Researcher: A tyrosine sits on an exposed strand of our target, a chalcone isomerase domain-containing protein from Gammaproteobacteria. How does the minibinder meet it?

Target: MKYIFLILTFLSTAALSIEWADEDCGQWNAYKGKVFSLDIGTSFHGRALFKLCKSETQNFISVLTTQSSRKDEVKEIVETTTRKHINISKEEYEKIFNLYEVALQYNTLDKSSGTDGSNWCIESQRSFTYTKACFWTPSYNSEERGLKGLNDLGSYLWEFANLSKNKEMRLY

Starting binder: MKYKVVERDEEYENGETRIIIQDEDGEEVPLNIKPNNMAVLETPQLIFITPMPSDMPDEEIEAYIDRVLR

Co-folded model of the target and the binder:
């Protein structure tokens, strides 16, 4: 039990201090800030961090992509990061928010794991409740595992951001 | 109910209250209520932080967690 107490102590302090502001969405309150983030890391085909940002004037999706490539002549691995914000209409906000609400019905008891595939973490703050949940490859047996909503949200965002146009970015 | 309260410790010297909940698979997970009435639950897959008074009855804790952790 000694390790459990140590872990909980560190987490409690860090979690409370970090969760009130977001680099892309700004300071949170009831009317603005980060609604959710979805971090999708594939084993071989890129990583994308999506954030739904609410603001007084313009809602948007923040997309941060990360890819690795190799420079042939020096065999150096180069990590490329691209950040963009996609302004969204009220209609598109409502569509994404509805997908997010269904995604929150994920099965907290899912313990599926594997060596390859992907890792998806969805993070949300609703009123004063914070939740972060991570799942292995939600596209695999998604309905049976209770992860269909999460898979639908991630698939929608990946295509909404046009990530599949880059053949090195593939969702799984 | 997905979760049951199976243990509640006396308040520790640092003001924290530790509650043990058990999921449907029988795994026990600590729910630690801080002096500022913020409860923290952490597993390898899940971090959950929510307002919760340390004197909330067990049955109310179970119902609340079941509602917010679907």
């Amino acid at each position: 039990m000694k390790y459990i107490f140590l872990i909980l102590t560190f987490l409690s302090t860090a979690a409370l201090s970090i969760e009130w502001a977001d680099e892309d969405c700004g300071q949170w309150n009831a009317y603005k800030g980060k609604v959710f983030s979805l971090d999708i890391g594939t084993s071989f085909h890129g990583r994308a961090l999506f954030k739904l940002c609410k603001s007084e004037t313009q809602n948007f999706i923040s997309v941060l992509t990360t890819q690795s490539s190799r420079k042939d002549e020096v065999k150096e691995i180069v990590e490329t990061t691209t950040r963009k914000h996609i302004n969204i209409s009220k209609e598109e906000y409502e569509k994404i928010f509805n997908l997010y609400e269904v995604a929150l019905q994920y099965n907290t008891l899912d313990k599926s794991s594997g060596t390859d595939g992907s890792n998806w973490c969805i993070e949300s703050q609703r009123s004063f409740t914070y939740t972060k949940a991570c799942f292995w490859t939600p596209s695999y047996n998604s309905e049976e595992r209770g992860l269909k909503g999460l898979n639908d949200l991630g698939s929608y965002l990946w295509e909404f951001a046009n990530l599949s146009k880059n053949k090195e970015m593939r969702l799984y | 109910m997905k979760y049951k309260v199976v243990e509640r410790d006396e308040e520790y010297e640092n003001g924290e209250t530790r509650i043990i909940i058990q999921d449907e698979d029988g795994e026990e997970v600590p729910l630690n209520i801080k002096p500022n009435n913020m409860a923290v639950l952490e597993t390898p897959q899940l971090i959950f932080i929510t307002p919760m008074p340390s004197d909330m009855p067990d049955e109310e804790i179970e119902a609340y967690i079941d509602r917010v952790l679907r």

Modeller: The binder's fifth strand pairs with that strand, I47 and I49 forming backbone hydrogen bonds with target K132 and Y130. Every structure and effect here is computed, not measured. Residues numbered above 100 are the target's; the rest are the binder's unless stated.

Researcher: Is the first trial, L46E with R70Y, predicted to bind worse than our starting baseline?

Modeller: Yes, far worse. Strand residue L46 rests against target A133, and terminal R70 against Q105, near the like-charged R126. The variant cannot be placed reliably. Putting charge at a nonpolar contact may be responsible, but neither mutation is isolated.

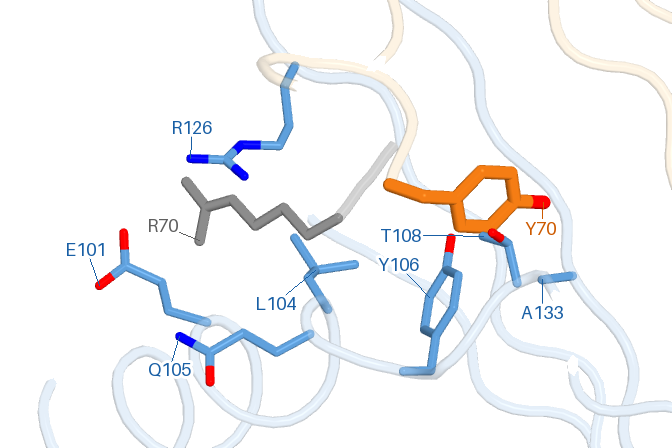
R70Y overlaid on the earlier pose near target Q105 and R126, with the old side chain gray, the new orange and target residues blue. Dashes in these pictures mark polar contacts in a single prediction; the text follows the consensus of the predictions, so the two can differ.

Researcher: Does D23A with Q45N improve predicted binding?

Modeller: Yes, it improves, and this becomes the baseline. Strand position 23 still touches target L109. Loop residue N45 keeps glutamine's bonds to the D110 and C134 backbones and adds another to C134. The pose shifts, losing R70's contacts and D25's salt bridge to K111. The shorter amide may fit better, though either mutation could contribute.

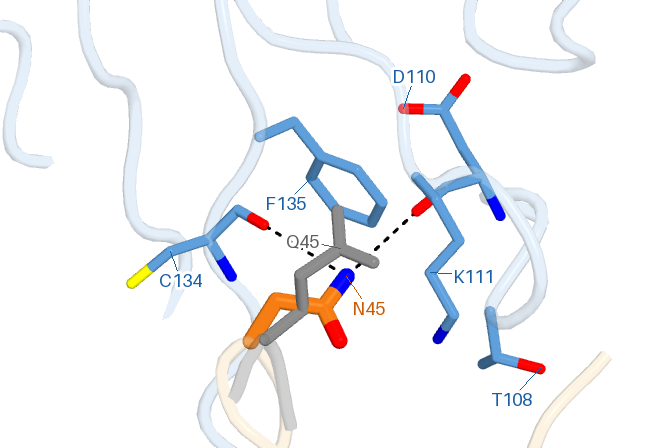
Q45N near target D110 and C134, with the old binder overlaid on the new pose.

Researcher: Is Y3E with P51V expected to enhance or reduce affinity?

Modeller: To reduce it. Y3, on the first strand, hydrogen-bonds to target T108 and leans on L109; glutamate keeps neither contact. V51 meets F128 as proline does, and the binder shifts. Losing the tyrosine is a plausible cause.

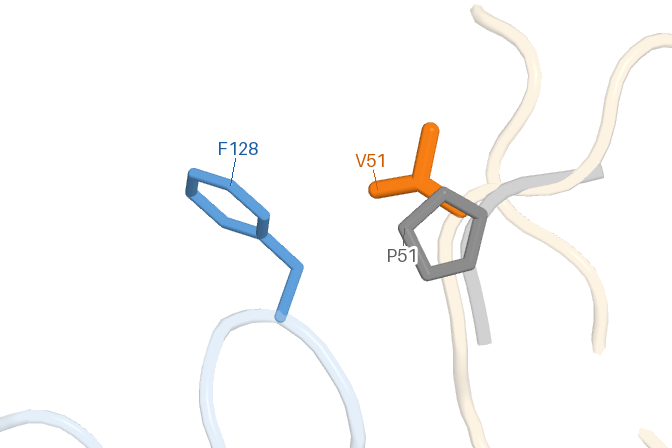
P51V beside target F128, with the old binder overlaid on the new pose.

Researcher: Does E28K weaken the modelled interaction?

Modeller: No, it is essentially unaffected, so the baseline stays. Neither side chain at this third-strand position holds a target contact, which probably explains why reversing the charge is tolerated.

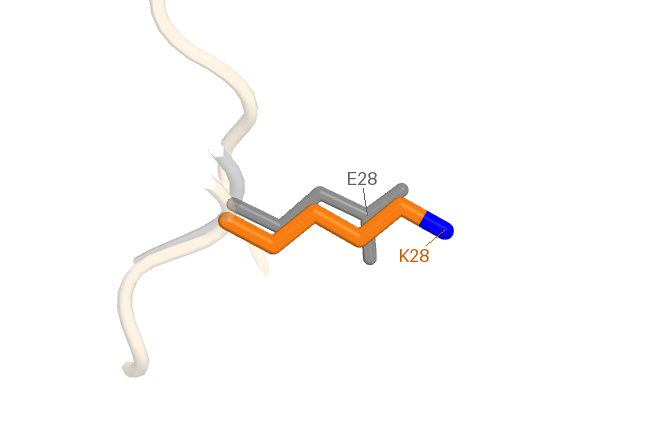
E28K, with no target residue close enough to draw.

Researcher: Is A23D with E27D predicted to bind worse?

Modeller: No, it is equivalent. D23 still touches target L109, and D27 preserves glutamate's salt bridge to K111. D23 and D25 also pair with that lysine, so extra acids around it apparently add little.

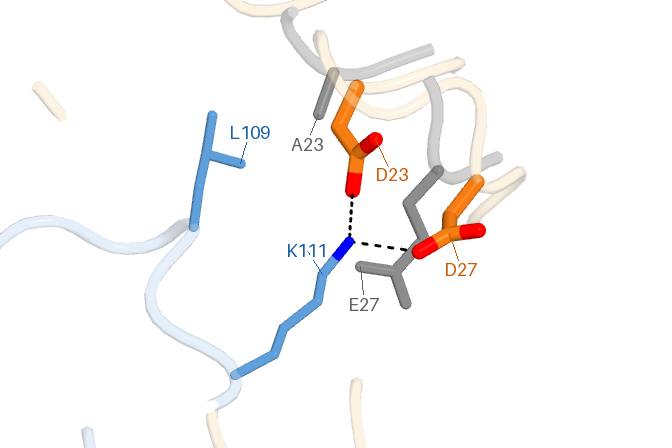
A23D and E27D beside target L109 and K111.

Researcher: Does T50N with L69S improve predicted binding?

Modeller: No, it declines sharply. In the baseline, T50 on the pairing strand nestles against target T129 and hydrogen-bonds to it, while helix residue L69 grazes T108 and T131. The variant has no dependable docking arrangement, and either mutation could be responsible.

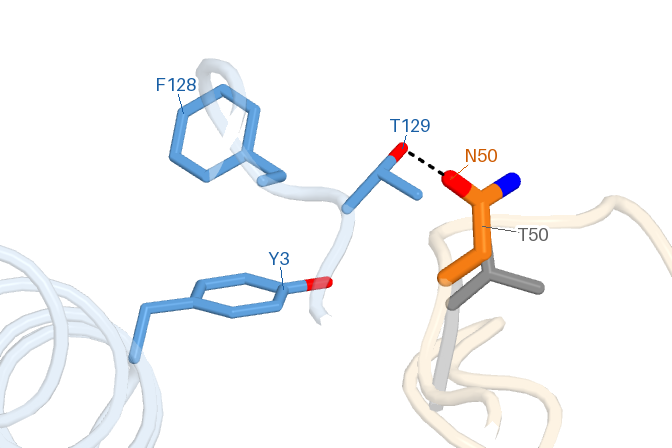
T50N with the target's Y3, F128 and T129.

Researcher: Should we expect K2Y with L69T to raise or lower affinity?

Modeller: To lower it greatly. Loop residue K2 only brushes target N107 and T108, and again the variant's placement is uncertain. Both trials that put a small polar residue at 69 fare badly, suggesting leucine supports the binder's fold, though neither isolates it.

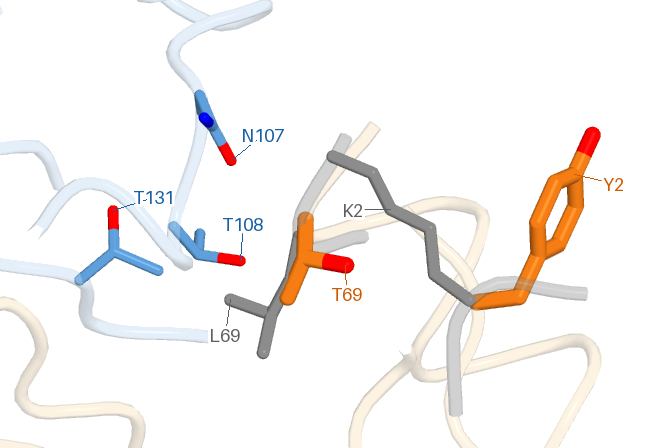
L69T and K2Y near target N107, T108 and T131.

Researcher: Does N36E with Y64W weaken the computed interaction?

Modeller: Yes, it does. Loop position 36 has no lasting target contact either way. On the helix, Y64 hydrogen-bonds to target T129, whereas tryptophan only skims it. Greater bulk or the missing hydroxyl may matter.

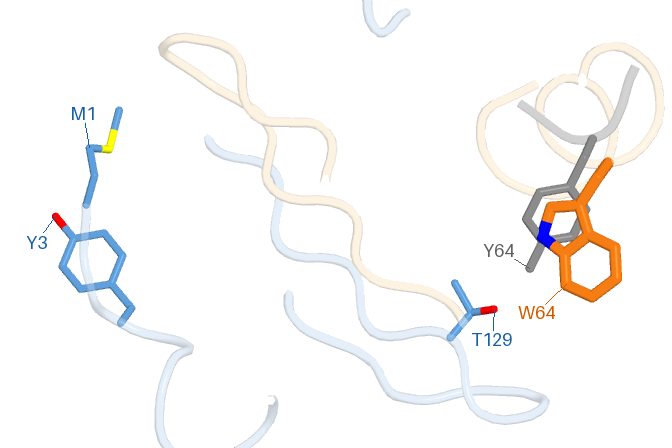
Y64W with the target's M1, Y3 and T129.

Researcher: Is Y3L alone predicted to bind worse?

Modeller: Yes, it is worse. Leucine loses the hydrogen bond to target T108 and the contact with L109. The binder shifts, and I47 no longer rests on Y130. Together with the glutamate trial, this suggests that tyrosine's reach and hydroxyl supply something hydrophobicity alone cannot.

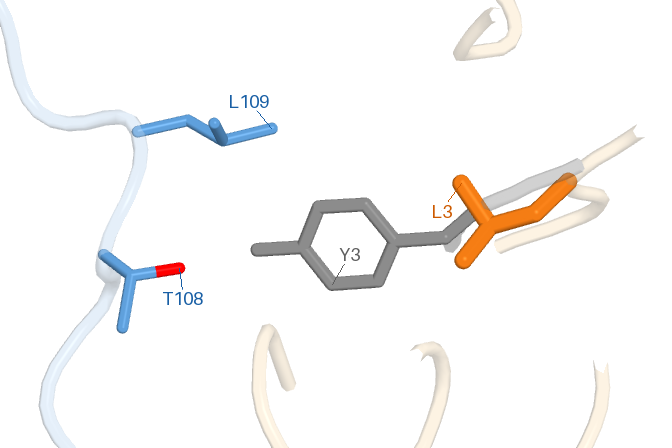
Y3L beside target T108 and L109.

Researcher: Does P44E with N45Q improve modelled binding?

Modeller: No, it is on a par. Neither residue at loop position 44 steadily engages the target, and Q45 makes the same bonds to D110 and C134 as asparagine. That cautions against crediting the earlier gain to Q45N alone.

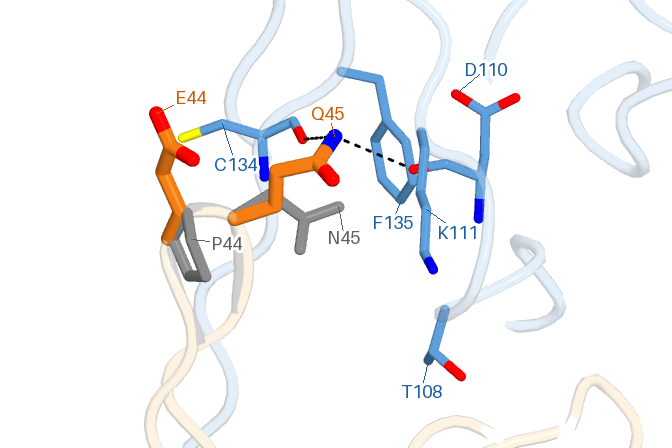
N45Q and P44E near target D110, K111 and C134.

Researcher: Is L46K expected to enhance or reduce affinity?

Modeller: To reduce it. Lysine keeps leucine's contacts with target T108 and A133 and adds a hydrogen bond to T108's backbone. However, the pose moves and N45 loses its bond to D110. An uncharged side chain seems to seat this strand better.

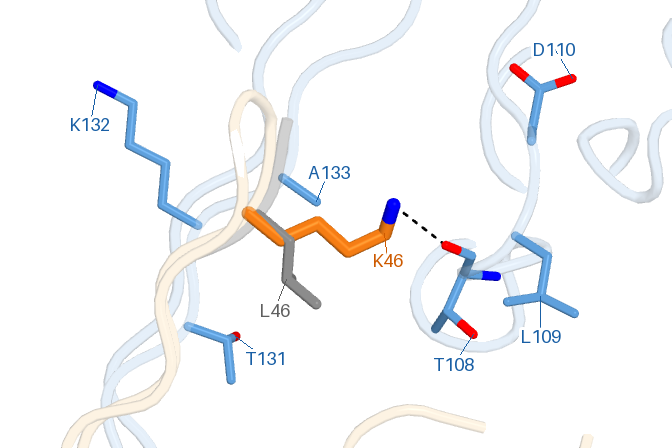
L46K among target T108, D110 and A133.

Researcher: Does F48L weaken the predicted interaction?

Modeller: No, it tightens, and L48 joins the baseline. Phenylalanine on the pairing strand presses against target T129; leucine lightly touches T129, Y130 and T131. D25 regains its K111 salt bridge, while Y64 loses its T129 bond. Less bulk may let the strands settle, but the contacts don't clearly explain the gain.

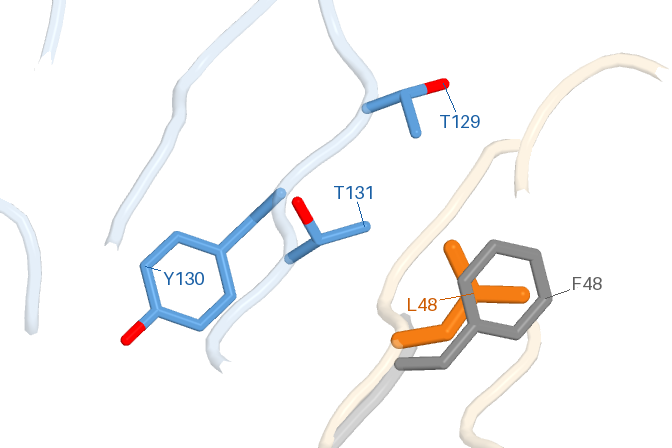
F48L beside target T129, Y130 and T131.

Researcher: Is N36D with N45R predicted to bind worse than that baseline?

Modeller: No, it is equivalent, and neither is kept. Position 36 still lacks a steady contact. Arginine forms a salt bridge with target D110 and reaches the K111 and S112 backbones. The main-chain bond to C134 persists with glutamine, asparagine and arginine, which may explain this position's tolerance.

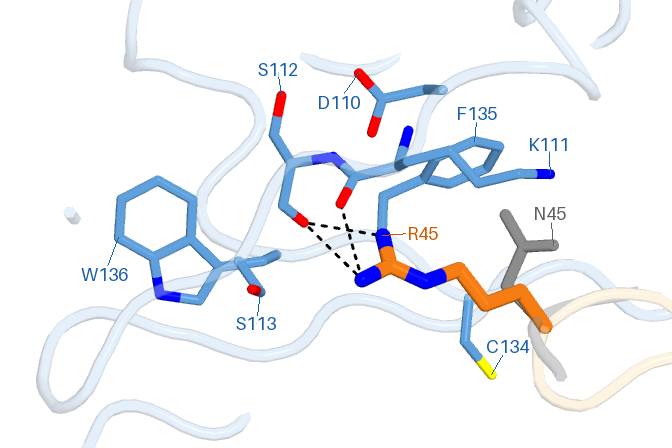
N45R near target D110, K111, S112 and C134.

Researcher: Does T50V improve computed binding?

Modeller: No, it declines. Valine has nearly threonine's shape and still sits against target T129, but lacks the hydroxyl. The lost hydrogen bond is the likely cost.

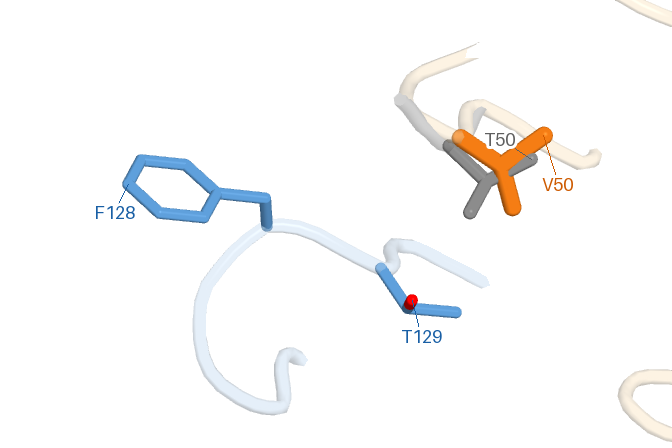
T50V beside target F128 and T129.

Researcher: Is K2I with V29S expected to raise or lower affinity?

Modeller: To raise it, so both are kept. Where K2 grazes target N107, isoleucine lies against L109; strand position 29 has no stable target contact before or after. The added nonpolar packing may outweigh losing N45's extra C134 bond and the L46–A133 and I47–Y130 contacts, although the mutations aren't separated.

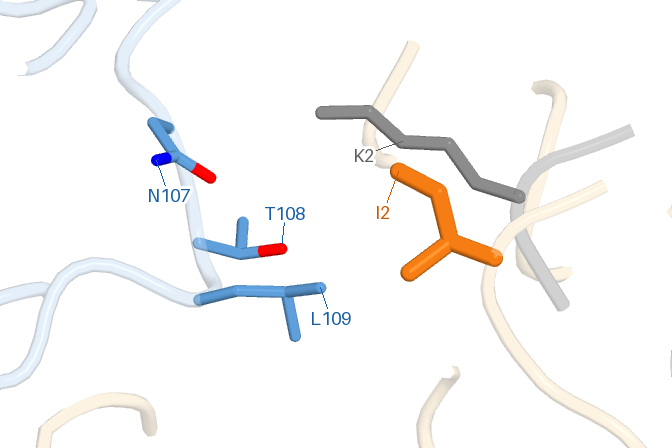
K2I near target N107, T108 and L109.

Researcher: Which design is best overall?

Modeller: The one carrying K2I, D23A, V29S, Q45N and F48L. It is predicted to bind far better than the start, with a confidently modelled interface.

Final binder: MIYKVVERDEEYENGETRIIIQAEDGEESPLNIKPNNMAVLETPNLILITPMPSDMPDEEIEAYIDRVLR

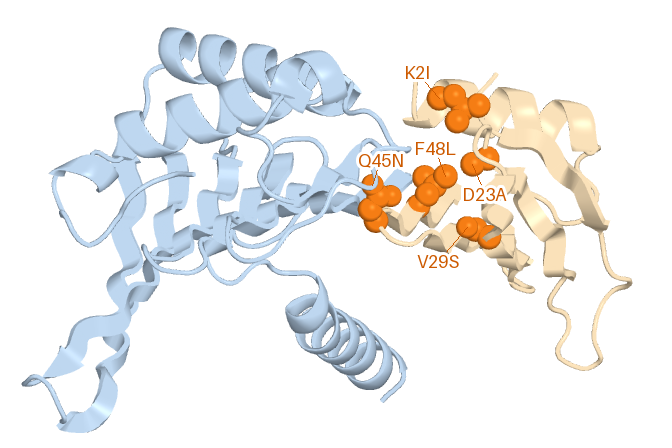
The final complex, target pale blue and binder pale orange, with side chains that differ from the start as orange spheres.

Researcher: What does this target want from a binder?

Modeller: The predictions favor backbone pairing from binder positions 45, 47 and 49 to target C134, K132 and Y130, with P51 against F128. Along that strand, they prefer leucine to lysine at 46, leucine to phenylalanine at 48, and threonine at 50 to bond with T129. Against the target's loop, they favor tyrosine at 3 for T108 and L109, and possibly a nonpolar residue at 2. Position 45 accepts several polar side chains, and E27 pairs with K111, where more acids bring no clear benefit. They argue against removing Y3 or T50's hydroxyl, placing charge at 46 and, less certainly, using tryptophan at 64 or small polar residues at 69.